The target is a TonB C-terminal domain-containing protein from Lysobacter.

Target sequence: MKLPVAVLALLPLAGSAAGFDARMAQARAAIATREGYAYDLALVPAIHAAMVKCVPPGRAAARRADAFTLVASVDPAGQVGNVQVRPVTPLSLCFGRELDAMKLQPPPRRPRGAGPHPILVQVHDTF

Starting minibinder sequence: DLKEELKRRAERLNARLEEEEYAGEKFYILIVEESSDGKRRRIIFIFDEKTGDEFVLVTEYEE

Predicted structure:
């Protein structure tokens, strides 16, 4: 006989949490649209405000070890959610918390069922 | 003067310079865009006038 079917039938629901790289790709796709590009650029003042709260006073130049990437989502009301950072450092965690606590301007409308607007923040070392 | 230095840098980089204020903080942003092989890269330099801090944001996306 054969009943390996039960083993093969254990198709897990796809882990619905998008991986970090997949979320980066989704956010890049959003930025590639006219409305998404404008929204992403409009977030820069809020990003600056969050970063200023996390940078120690008197830093004239950031070290390269301060670089990080954040992915998150923004709902229609401007609430930030699902924050992930890479790498996890005191700076990236602080920035993630500060951004998560902010209410951002409403993002562009998305198709029904698409979920909240994906965002990407890639912070590099300063010069 | 920081603003004049950034204007010169913007000219050298063929970049856009913007003066911003948010939550009582004044800062400048310098926007550089590059294109290669159907992809665009946007580099944003943020210069905080009060603290002297500089932040750099880099984003790549399809044209």
């Amino acid at each position: 006989m054969k009943l390996p079917v039960a083993v093969l039938a254990l198709l897990p629901l796809a882990g619905s949490a998008a991986g970090f790289d997949a979320r980066m790709a989704q956010a890049r796709a959003a930025i590639a649209t006219r409305e998404g590009y404008a929204y992403d650029l409009a977030l820069v003042p809020a990003i600056h405000a969050a970063m200023v709260k996390c940078v120690p006073p008197g830093r004239a130049a950031a070290r390269r070890a301060d670089a990080f990437t954040l992915v998150a989502s923004v709902d229609p009301a401007g609430q930030v959610g699902n924050v992930q950072v890479r790498p996890v450092t005191p700076l990236s965690l602080c920035f993630g918390r500060e951004l998560d606590a902010m209410k951002l301007q409403p993002p562009p409308r998305r198709p029904r069922g698409a979920g909240p607007h994906p965002i990407l923040v890639q912070v590099h070392d300063t010069f | 003067d920081l603003k004049e230095e950034l204007k010169r840098r913007a000219e050298r980089l063929n970049a856009r310079l913007e003066e911003e204020e948010y939550a009582g903080e004044k800062f400048y942003i310098l926007i550089v865009e590059e294109s290669s092989d159907g992809k665009r890269r946007r580099i944003i330099f943020i210069f905080d006038e009060k603290t002297g801090d500089e932040f750099v944001l880099v984003t790549e996306y399809e044209e």

All the structures and binding effects described here are predicted by computation, and none has been measured.

## Mutant 1: positions 22, 42, 55 and 57

The binder swaps are Tyr22 to Phe, Arg42 to Phe, Phe55 to Thr and Leu57 to Arg. This form is predicted to perform far worse against the target than the starting design, which remains the current lead.

The mutant has no reliable docked structure, so only the old contacts offer clues. On the binder's fourth strand, Phe55 and Leu57 cover a largely hydrophobic patch that includes the target's Ile47, Met51 and Val123. Shrinking one and charging the other plausibly spoils that fit. The third strand also gives up Arg42's salt bridge to the target's Asp40.

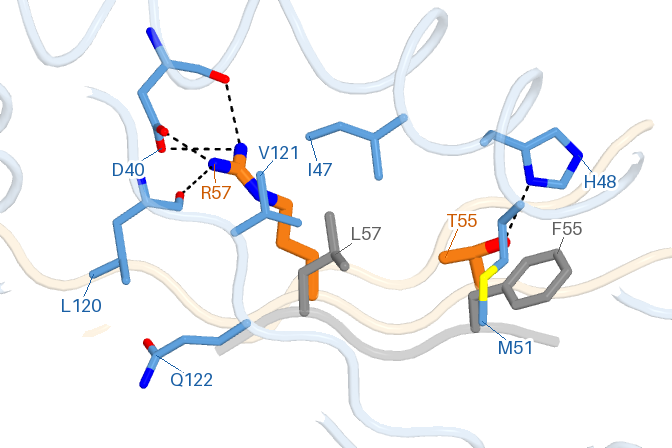
Leu57 to Arg and Phe55 to Thr near target Ile47, His48 and Met51, with old side chains gray, new ones orange and target residues blue. Throughout, dashed lines are the polar contacts of just the one model drawn; the description keeps to bonds found in a majority of the models.

## Mutant 2: positions 22, 25 and 60

If Tyr22 to Phe, Glu25 to His and Glu60 to Gln are introduced, binding is expected to weaken.

On the first strand, Phe22 keeps the target's Pro45, Ala46 and Ala49 but loses Met102. His25, on the second strand, only grazes the target, as Glu25 does. Gln60, on the fourth, retains the backbone hydrogen bond to the target's Arg28. These small differences do not identify a cause.

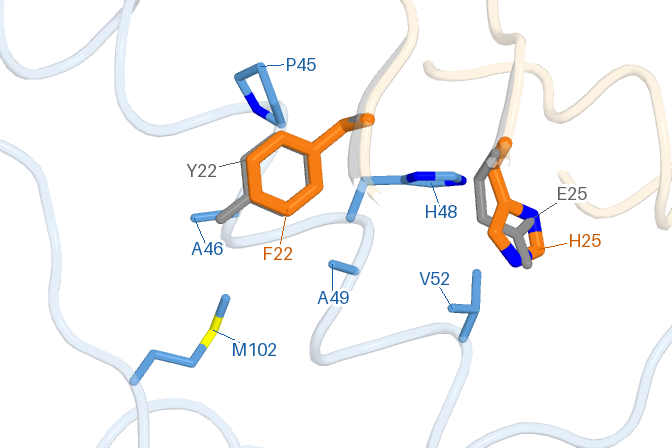
Tyr22 to Phe and Glu25 to His near target Pro45, His48, Ala49 and Met102.

## Mutant 3: positions 22, 53 and 56

Together, Tyr22 to Leu, Asp53 to Asn and Val56 to Thr are likely neutral for binding, and the current lead stays.

Leu22 reaches only the target's Pro45. On the fourth strand, Asn53 gains a hydrogen bond to the backbone of the target's Arg59, while Thr56 keeps the backbone pairing with target His124 and adds contact with Thr126. Either gains offset losses, or Tyr22's wider reach matters little.

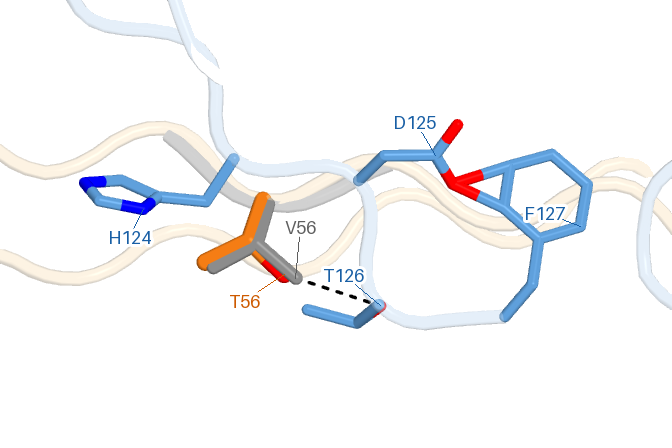
Val56 to Thr beside target His124 and Thr126.

## Mutant 4: positions 33, 57, 60 and 61

With Glu33 to Gln, Leu57 to Tyr, Glu60 to Tyr and Tyr61 to Phe, the binder is predicted to grip the target far less well.

No dependable pose emerges. In the current lead, Leu57 rests against the target's Ile47 and Val123, where tyrosine may be too bulky. The second strand's Glu33 hydrogen-bonds to the target's Tyr37, and that bond could suffer too.

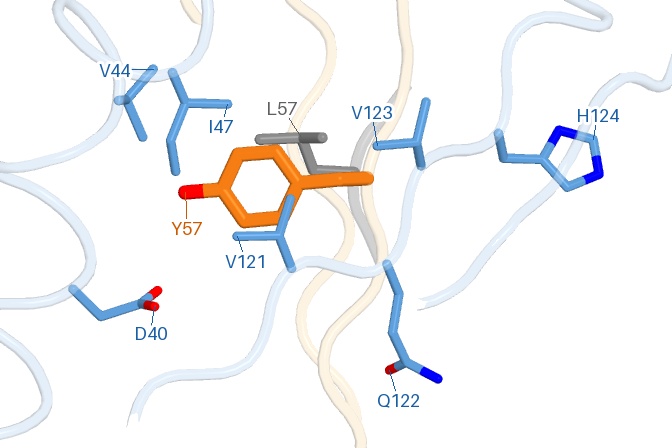
Leu57 to Tyr near target Val44, Ile47 and Val123.

## Mutant 5: positions 47, 53 and 56

In the prediction, Phe47 to Ile, Asp53 to Lys and Val56 to Thr seem to favor complex formation. This mutant becomes the current lead.

Position 47, on the third strand, has no lasting target contact before or after. Lys53 hydrogen-bonds to the backbone of the target's Arg59, and Thr56 preserves the pairing with target His124. Nearby, the binder's Glu54 gains a backbone bond to target Phe127, and its Phe55 trades target Val55 for Ile47 and Thr126. Longer strand pairing may help, though no single swap can be credited.

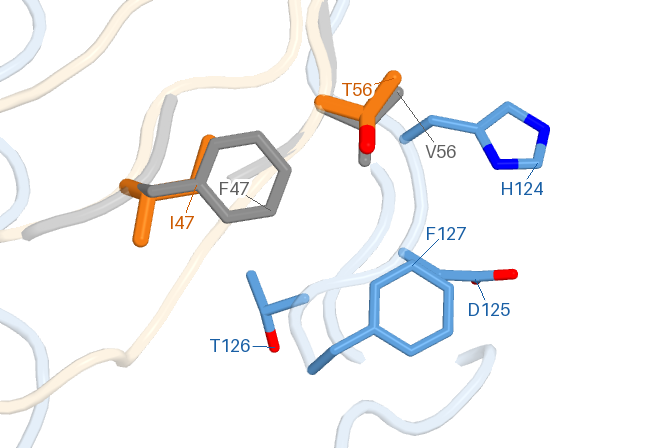
Val56 to Thr and Phe47 to Ile, shown with target His124 through Phe127.

## Mutant 6: positions 55, 59, 60 and 61

Placed in the current lead, Phe55 to Asn, Thr59 to Trp, Glu60 to Trp and Tyr61 to Gln severely impair predicted binding.

The complex cannot be modelled with confidence. Two aromatic rings on the fourth strand become polar amides: Phe55, which lies against the target's Ile47, His48 and Met51, and Tyr61, which covers target Ile31, Ala32 and Tyr37. Amides are probably poor substitutes on such surfaces, and the tryptophans may add crowding.

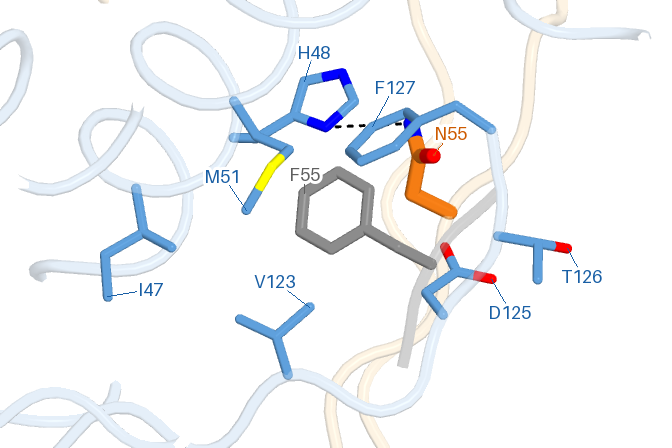
Phe55 to Asn near target Ile47, His48 and Met51.

## Mutant 7: positions 53, 54 and 56

The form carrying Lys53 to Glu, Glu54 to Asp and Thr56 to Asp is predicted to perform worse than the current lead.

Glu53 hydrogen-bonds to the target backbone at Gly58 and Ala60, and both new aspartates bond to target Thr126. However, position 54 loses its backbone pairing with target Phe127, and the binder's Asp48 loses its bond to target His48. New hydrogen bonds need not be a net gain, since polar groups must shed water to form them.

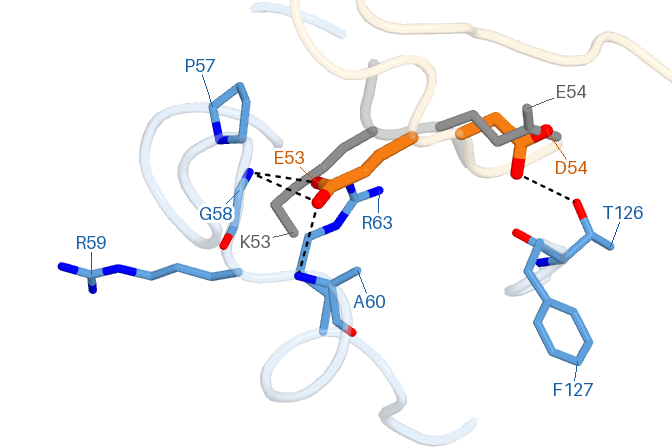
Lys53 to Glu and Glu54 to Asp near target Gly58, Ala60, Thr126 and Phe127.

## Mutant 8: positions 59, 61 and 62

If Thr59 to Arg, Tyr61 to Phe and Glu62 to Tyr are introduced, binding is expected to weaken sharply.

Arg59 forms a salt bridge with the target's Asp40 and a hydrogen bond to its Leu120 backbone, but abandons threonine's contact with target Ile31. Phe61 loses target Ala32, and Tyr62 finds no consistent partner. Farther along the strand, the binder's Glu54 unpairs from target Phe127. Accommodating the long arginine may shift the whole strand.

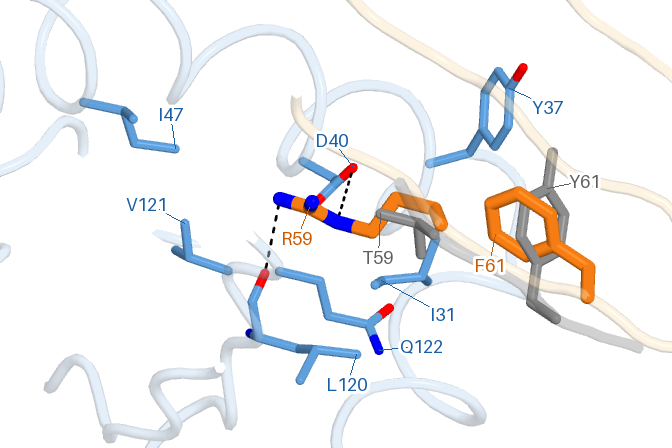
Tyr61 to Phe and Thr59 to Arg near target Ile31, Tyr37, Asp40 and Leu120.

## Mutant 9: positions 33 and 42

Glu33 to Gly with Arg42 to Leu is likely very detrimental to binding.

The prediction finds no convincing placement for this binder. In the current lead, both residues meet the target's Tyr37, Glu33 through a hydrogen bond, and Arg42 also pairs with target Asp40. Neither replacement can make those polar links, and glycine may additionally loosen the second strand.

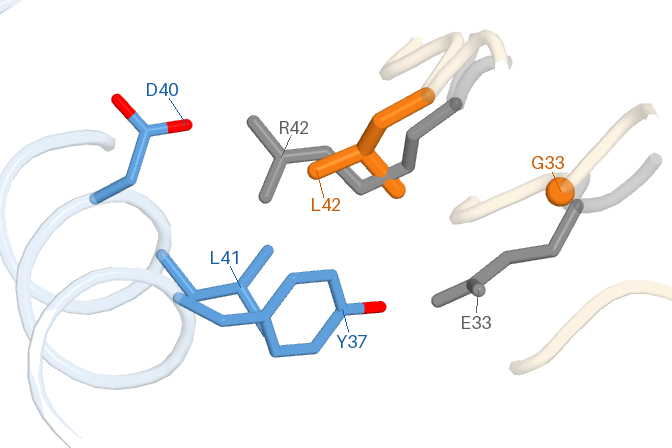
Arg42 to Leu and Glu33 to Gly near target Tyr37, Asp40 and Leu41.

## Mutant 10: positions 22, 33, 53 and 54

With Tyr22 to Glu, Glu33 to Lys, Lys53 to Arg and Glu54 to Trp, the modelled grip on the target is much worse.

Glu22 retains only target Pro45 and brings a charge to a nonpolar surface. Lys33 loses the hydrogen bond to target Tyr37, and Arg53 leans on target Val55 instead of bonding to the Arg59 backbone. Trp54 touches target Phe127 without pairing with its backbone. The damage may be cumulative.

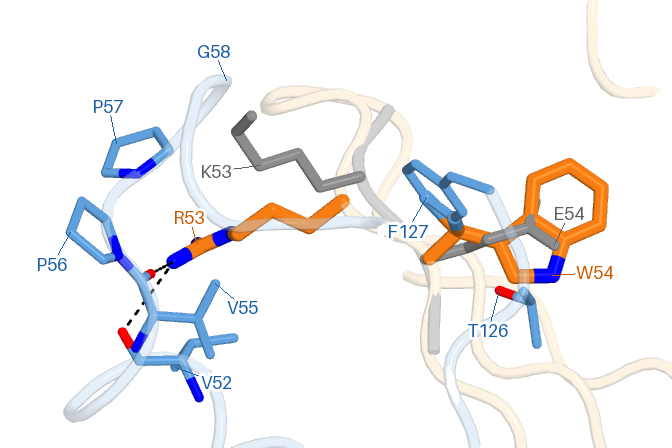
Lys53 to Arg and Glu54 to Trp near target Val55, Pro57 and Phe127.

## Mutant 11: positions 22, 53, 54 and 55

Relative to the current lead, Tyr22 to Trp, Lys53 to Tyr, Glu54 to Phe and Phe55 to Trp seem to strongly disfavor the predicted complex.

Larger rings reach less of the target here. Trp22 loses target Ala46 and Met102, and Trp55 loses target Ile47 and Thr126. Tyr53 merely brushes target Pro57, while Phe54 lacks the backbone bond to target Phe127. Shape probably matters more than sheer hydrophobic area.

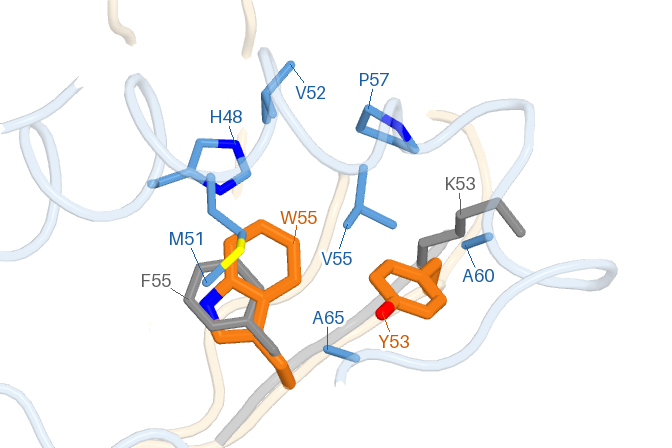
Phe55 to Trp and Lys53 to Tyr near target His48, Met51 and Pro57.

## Mutant 12: positions 48 and 61

Made in the current lead, Asp48 to Ser and Tyr61 to Leu impair predicted binding.

The shorter Ser48, on the third strand, no longer hydrogen-bonds to the target's His48. Leu61 keeps target Tyr37 but misses Ile31 and Ala32, and the binder's Glu60 loses its backbone bond to target Arg28. Leucine seems unable to span the surface a flat ring covers, though either swap could be responsible.

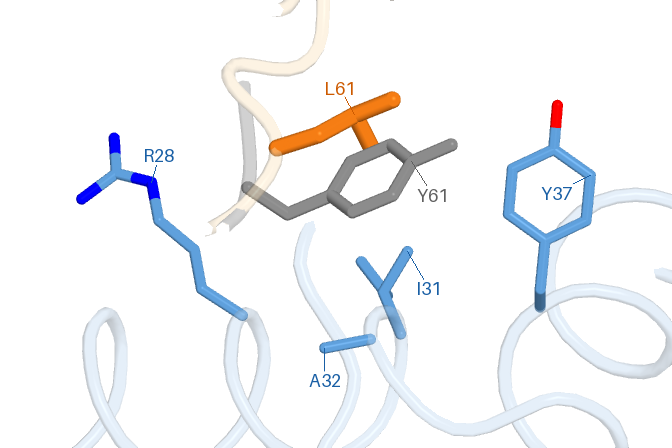
Tyr61 to Leu near target Arg28, Ile31, Ala32 and Tyr37.

## Mutant 13: positions 27, 58 and 61

The mutant combining Phe27 to Tyr, Val58 to Ile and Tyr61 to Asp is expected to perform far worse against the target.

Its position on the target is left uncertain. Phe27, on the second strand against target Pro45 and His48, gains only a hydroxyl, and Val58, paired with target Gln122, only a methyl. Asp61 is the stronger suspect, replacing a ring with a charge beside the target's Ile31 and Ala32.

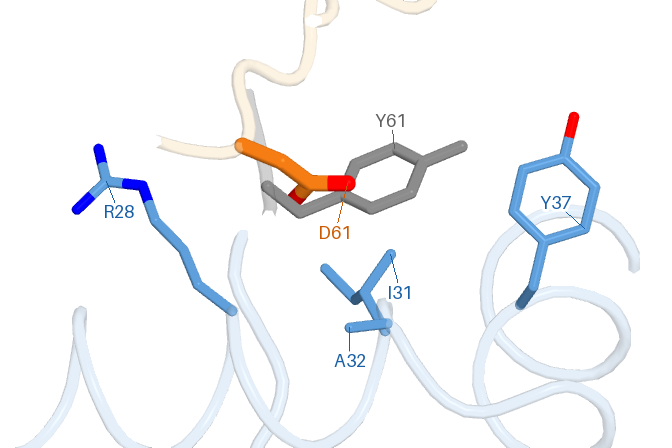
Tyr61 to Asp near target Ile31, Ala32 and Tyr37.

## Mutant 14: positions 53 and 60

If Lys53 to Asn and Glu60 to Asp are introduced, binding is predicted to improve. Both are carried into the new current lead.

Asn53 gives up the hydrogen bond to target Arg59 and just skims the target loop from Val55 to Gly58. Asp60 keeps the bond to target Arg28, as expected for one made through the backbone. The binder's Glu54 now only grazes target Phe127, so that pairing appears dispensable. The contacts do not explain the gain.

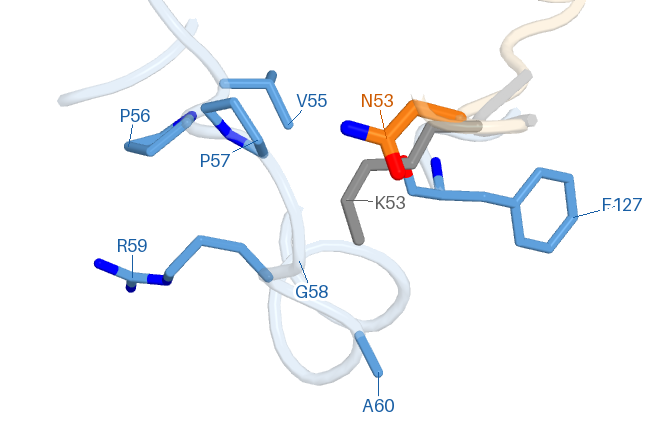
Lys53 to Asn beside the target loop from Val55 to Ala60.

## Mutant 15: positions 27, 33, 53 and 54

Phe27 to Tyr, Glu33 to Asn, Asn53 to His and Glu54 to Arg are likely, as a set, highly detrimental to binding.

Tyr27 loses target Pro45, and the binder's Tyr22 loses target Ala46, hinting at a poorer fit against that helix. Yet Asn33 still hydrogen-bonds to target Tyr37, His53 gains a bond to the target's Pro56 backbone, and Arg54 stays peripheral. The contacts hardly account for so large a drop.

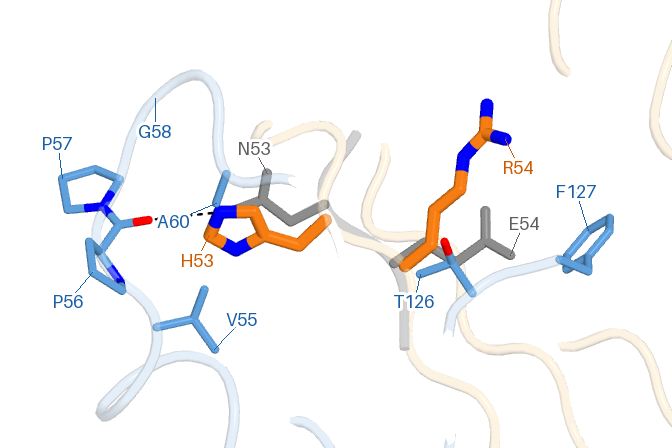
Asn53 to His and Glu54 to Arg near target Val55, Pro56, Thr126 and Phe127.

## Mutant 16: positions 42, 55 and 58

With Arg42 to Asn, Phe55 to Met and Val58 to Glu, the binder's predicted grip is far weaker.

Asn42 hydrogen-bonds to target Tyr37 but forfeits the salt bridge to Asp40. Met55 holds only target Met51, letting go of Ile47 and His48. Glu58 gains a hydrogen bond to target His124, and the binder's Asp60 a salt bridge to target Arg28, but these apparently cannot compensate.

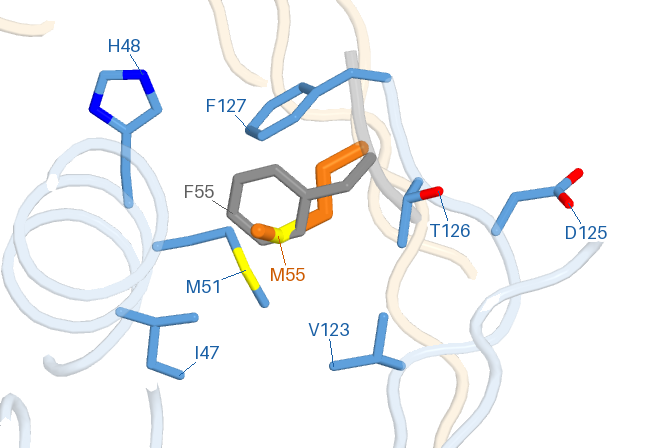
Phe55 to Met near target Ile47, His48 and Met51.

## Mutant 17: positions 25 and 58

Glu25 to Ala and Val58 to Ile seem to leave predicted complex formation about the same, and neither is kept.

Position 25 remains at the fringe of the target's His48. Ile58, like valine, pairs with the target's Gln122 backbone and rests on His124. Both side chains are beta-branched and suit a strand, which suggests that Ile58 is not the main problem in mutant 13.

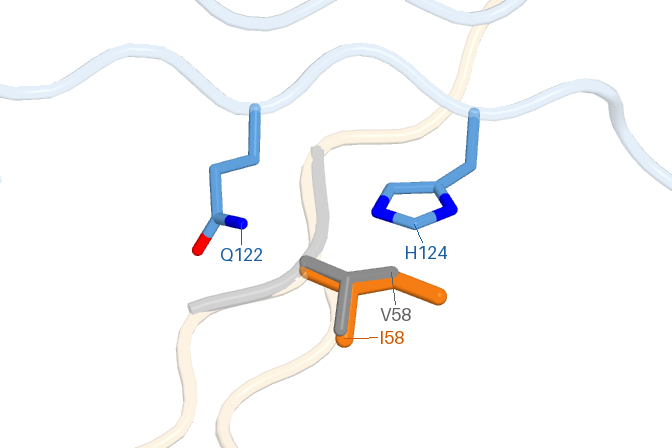
Val58 to Ile beside target Gln122 and His124.

## Mutant 18: positions 40, 46, 60 and 61

Added to the current lead, Arg40 to Phe, Ile46 to Val, Asp60 to Glu and Tyr61 to Phe boost predicted binding. This mutant takes over as the current lead.

On the third strand, Phe40 reaches the target's Tyr37, where arginine makes no stable contact. Val46 keeps target His48 but releases Val44, which the binder's Leu57 picks up. The restored Glu60 retains its backbone bond to target Arg28. Phe61 covers the same target residues as tyrosine, so the hydroxyl looks unnecessary. The added aromatic contact is a plausible contributor, but it is not tested alone.

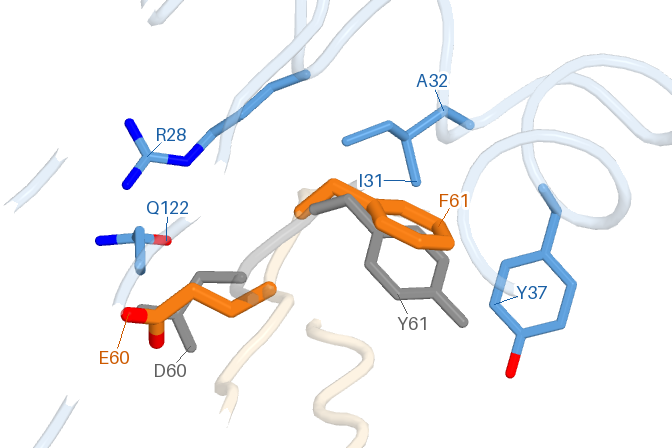
Tyr61 to Phe and Asp60 to Glu near target Arg28, Ile31, Ala32 and Tyr37.

## Mutant 19: positions 9, 58 and 61

The form with Arg9 to Leu, Val58 to Asn and Phe61 to Glu is predicted to perform far worse than the current lead.

No trustworthy complex results. Arg9, in the binder's helix, has no regular target contact to lose. Asparagine favors strands less than valine and may unsettle the pairing with target Gln122. Glu61 puts a charge against target Ile31 and Ala32, echoing mutant 13.

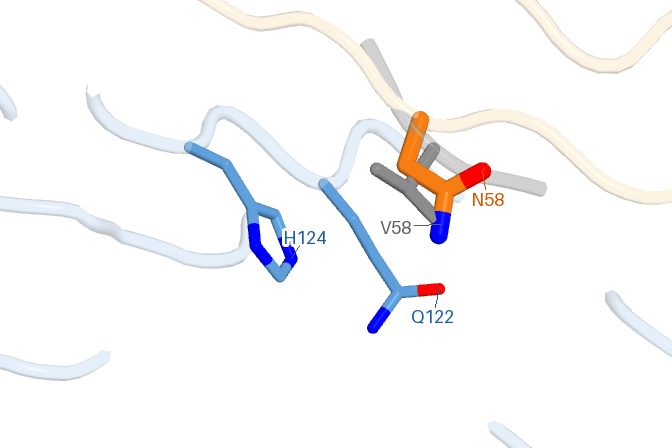
Val58 to Asn, laid onto the earlier design's pose, beside target Gln122 and His124.

## What the target wants

The best design overall is mutant 18, with a confidently modelled interface and much better predicted binding than the start. It carries Arg40 to Phe, Ile46 to Val, Phe47 to Ile, Asp53 to Asn, Val56 to Thr and Tyr61 to Phe.

Final sequence: DLKEELKRRAERLNARLEEEEYAGEKFYILIVEESSDGKFRRIIFVIDEKTGNEFTLVTEFEE

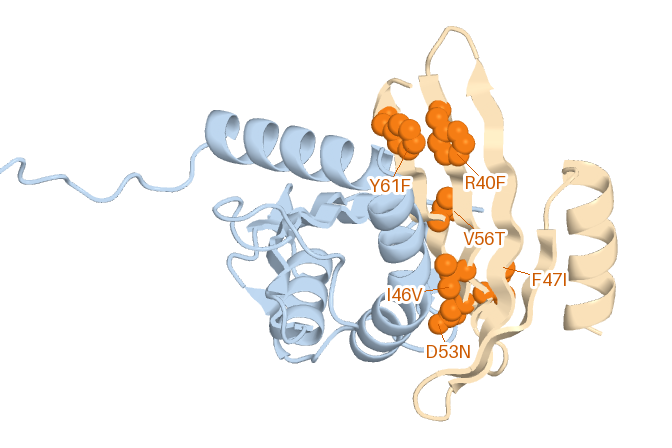
The whole final complex, with the target pale blue, the binder pale orange and side chains that differ from the start as orange spheres.

The predictions favor a fourth strand that pairs with the target's Gln122 and His124 backbone, using beta-branched residues at binder positions 56 and 58. Phe55 and Leu57 cover the hydrophobic patch around target Ile47, Met51 and Val123. At position 61, phenylalanine or tyrosine spans target Ile31, Ala32 and Tyr37.

Around this core, the predictions favor keeping Glu33 and Phe40 at target Tyr37, Arg42 at target Asp40, Asp48 at target His48, and Tyr22 and Phe27 against target Pro45. Binder position 25 tolerates alanine, position 60 accepts either acid, and position 53 does best with asparagine.

Since every mutant combines swaps, the warnings are inferences. The predictions argue against losing the ring at 61, replacing Phe55, putting charge or bulk at 57, and enlarging Thr59. They also discourage trading well-fitted hydrophobic contacts for extra hydrogen bonds or salt bridges.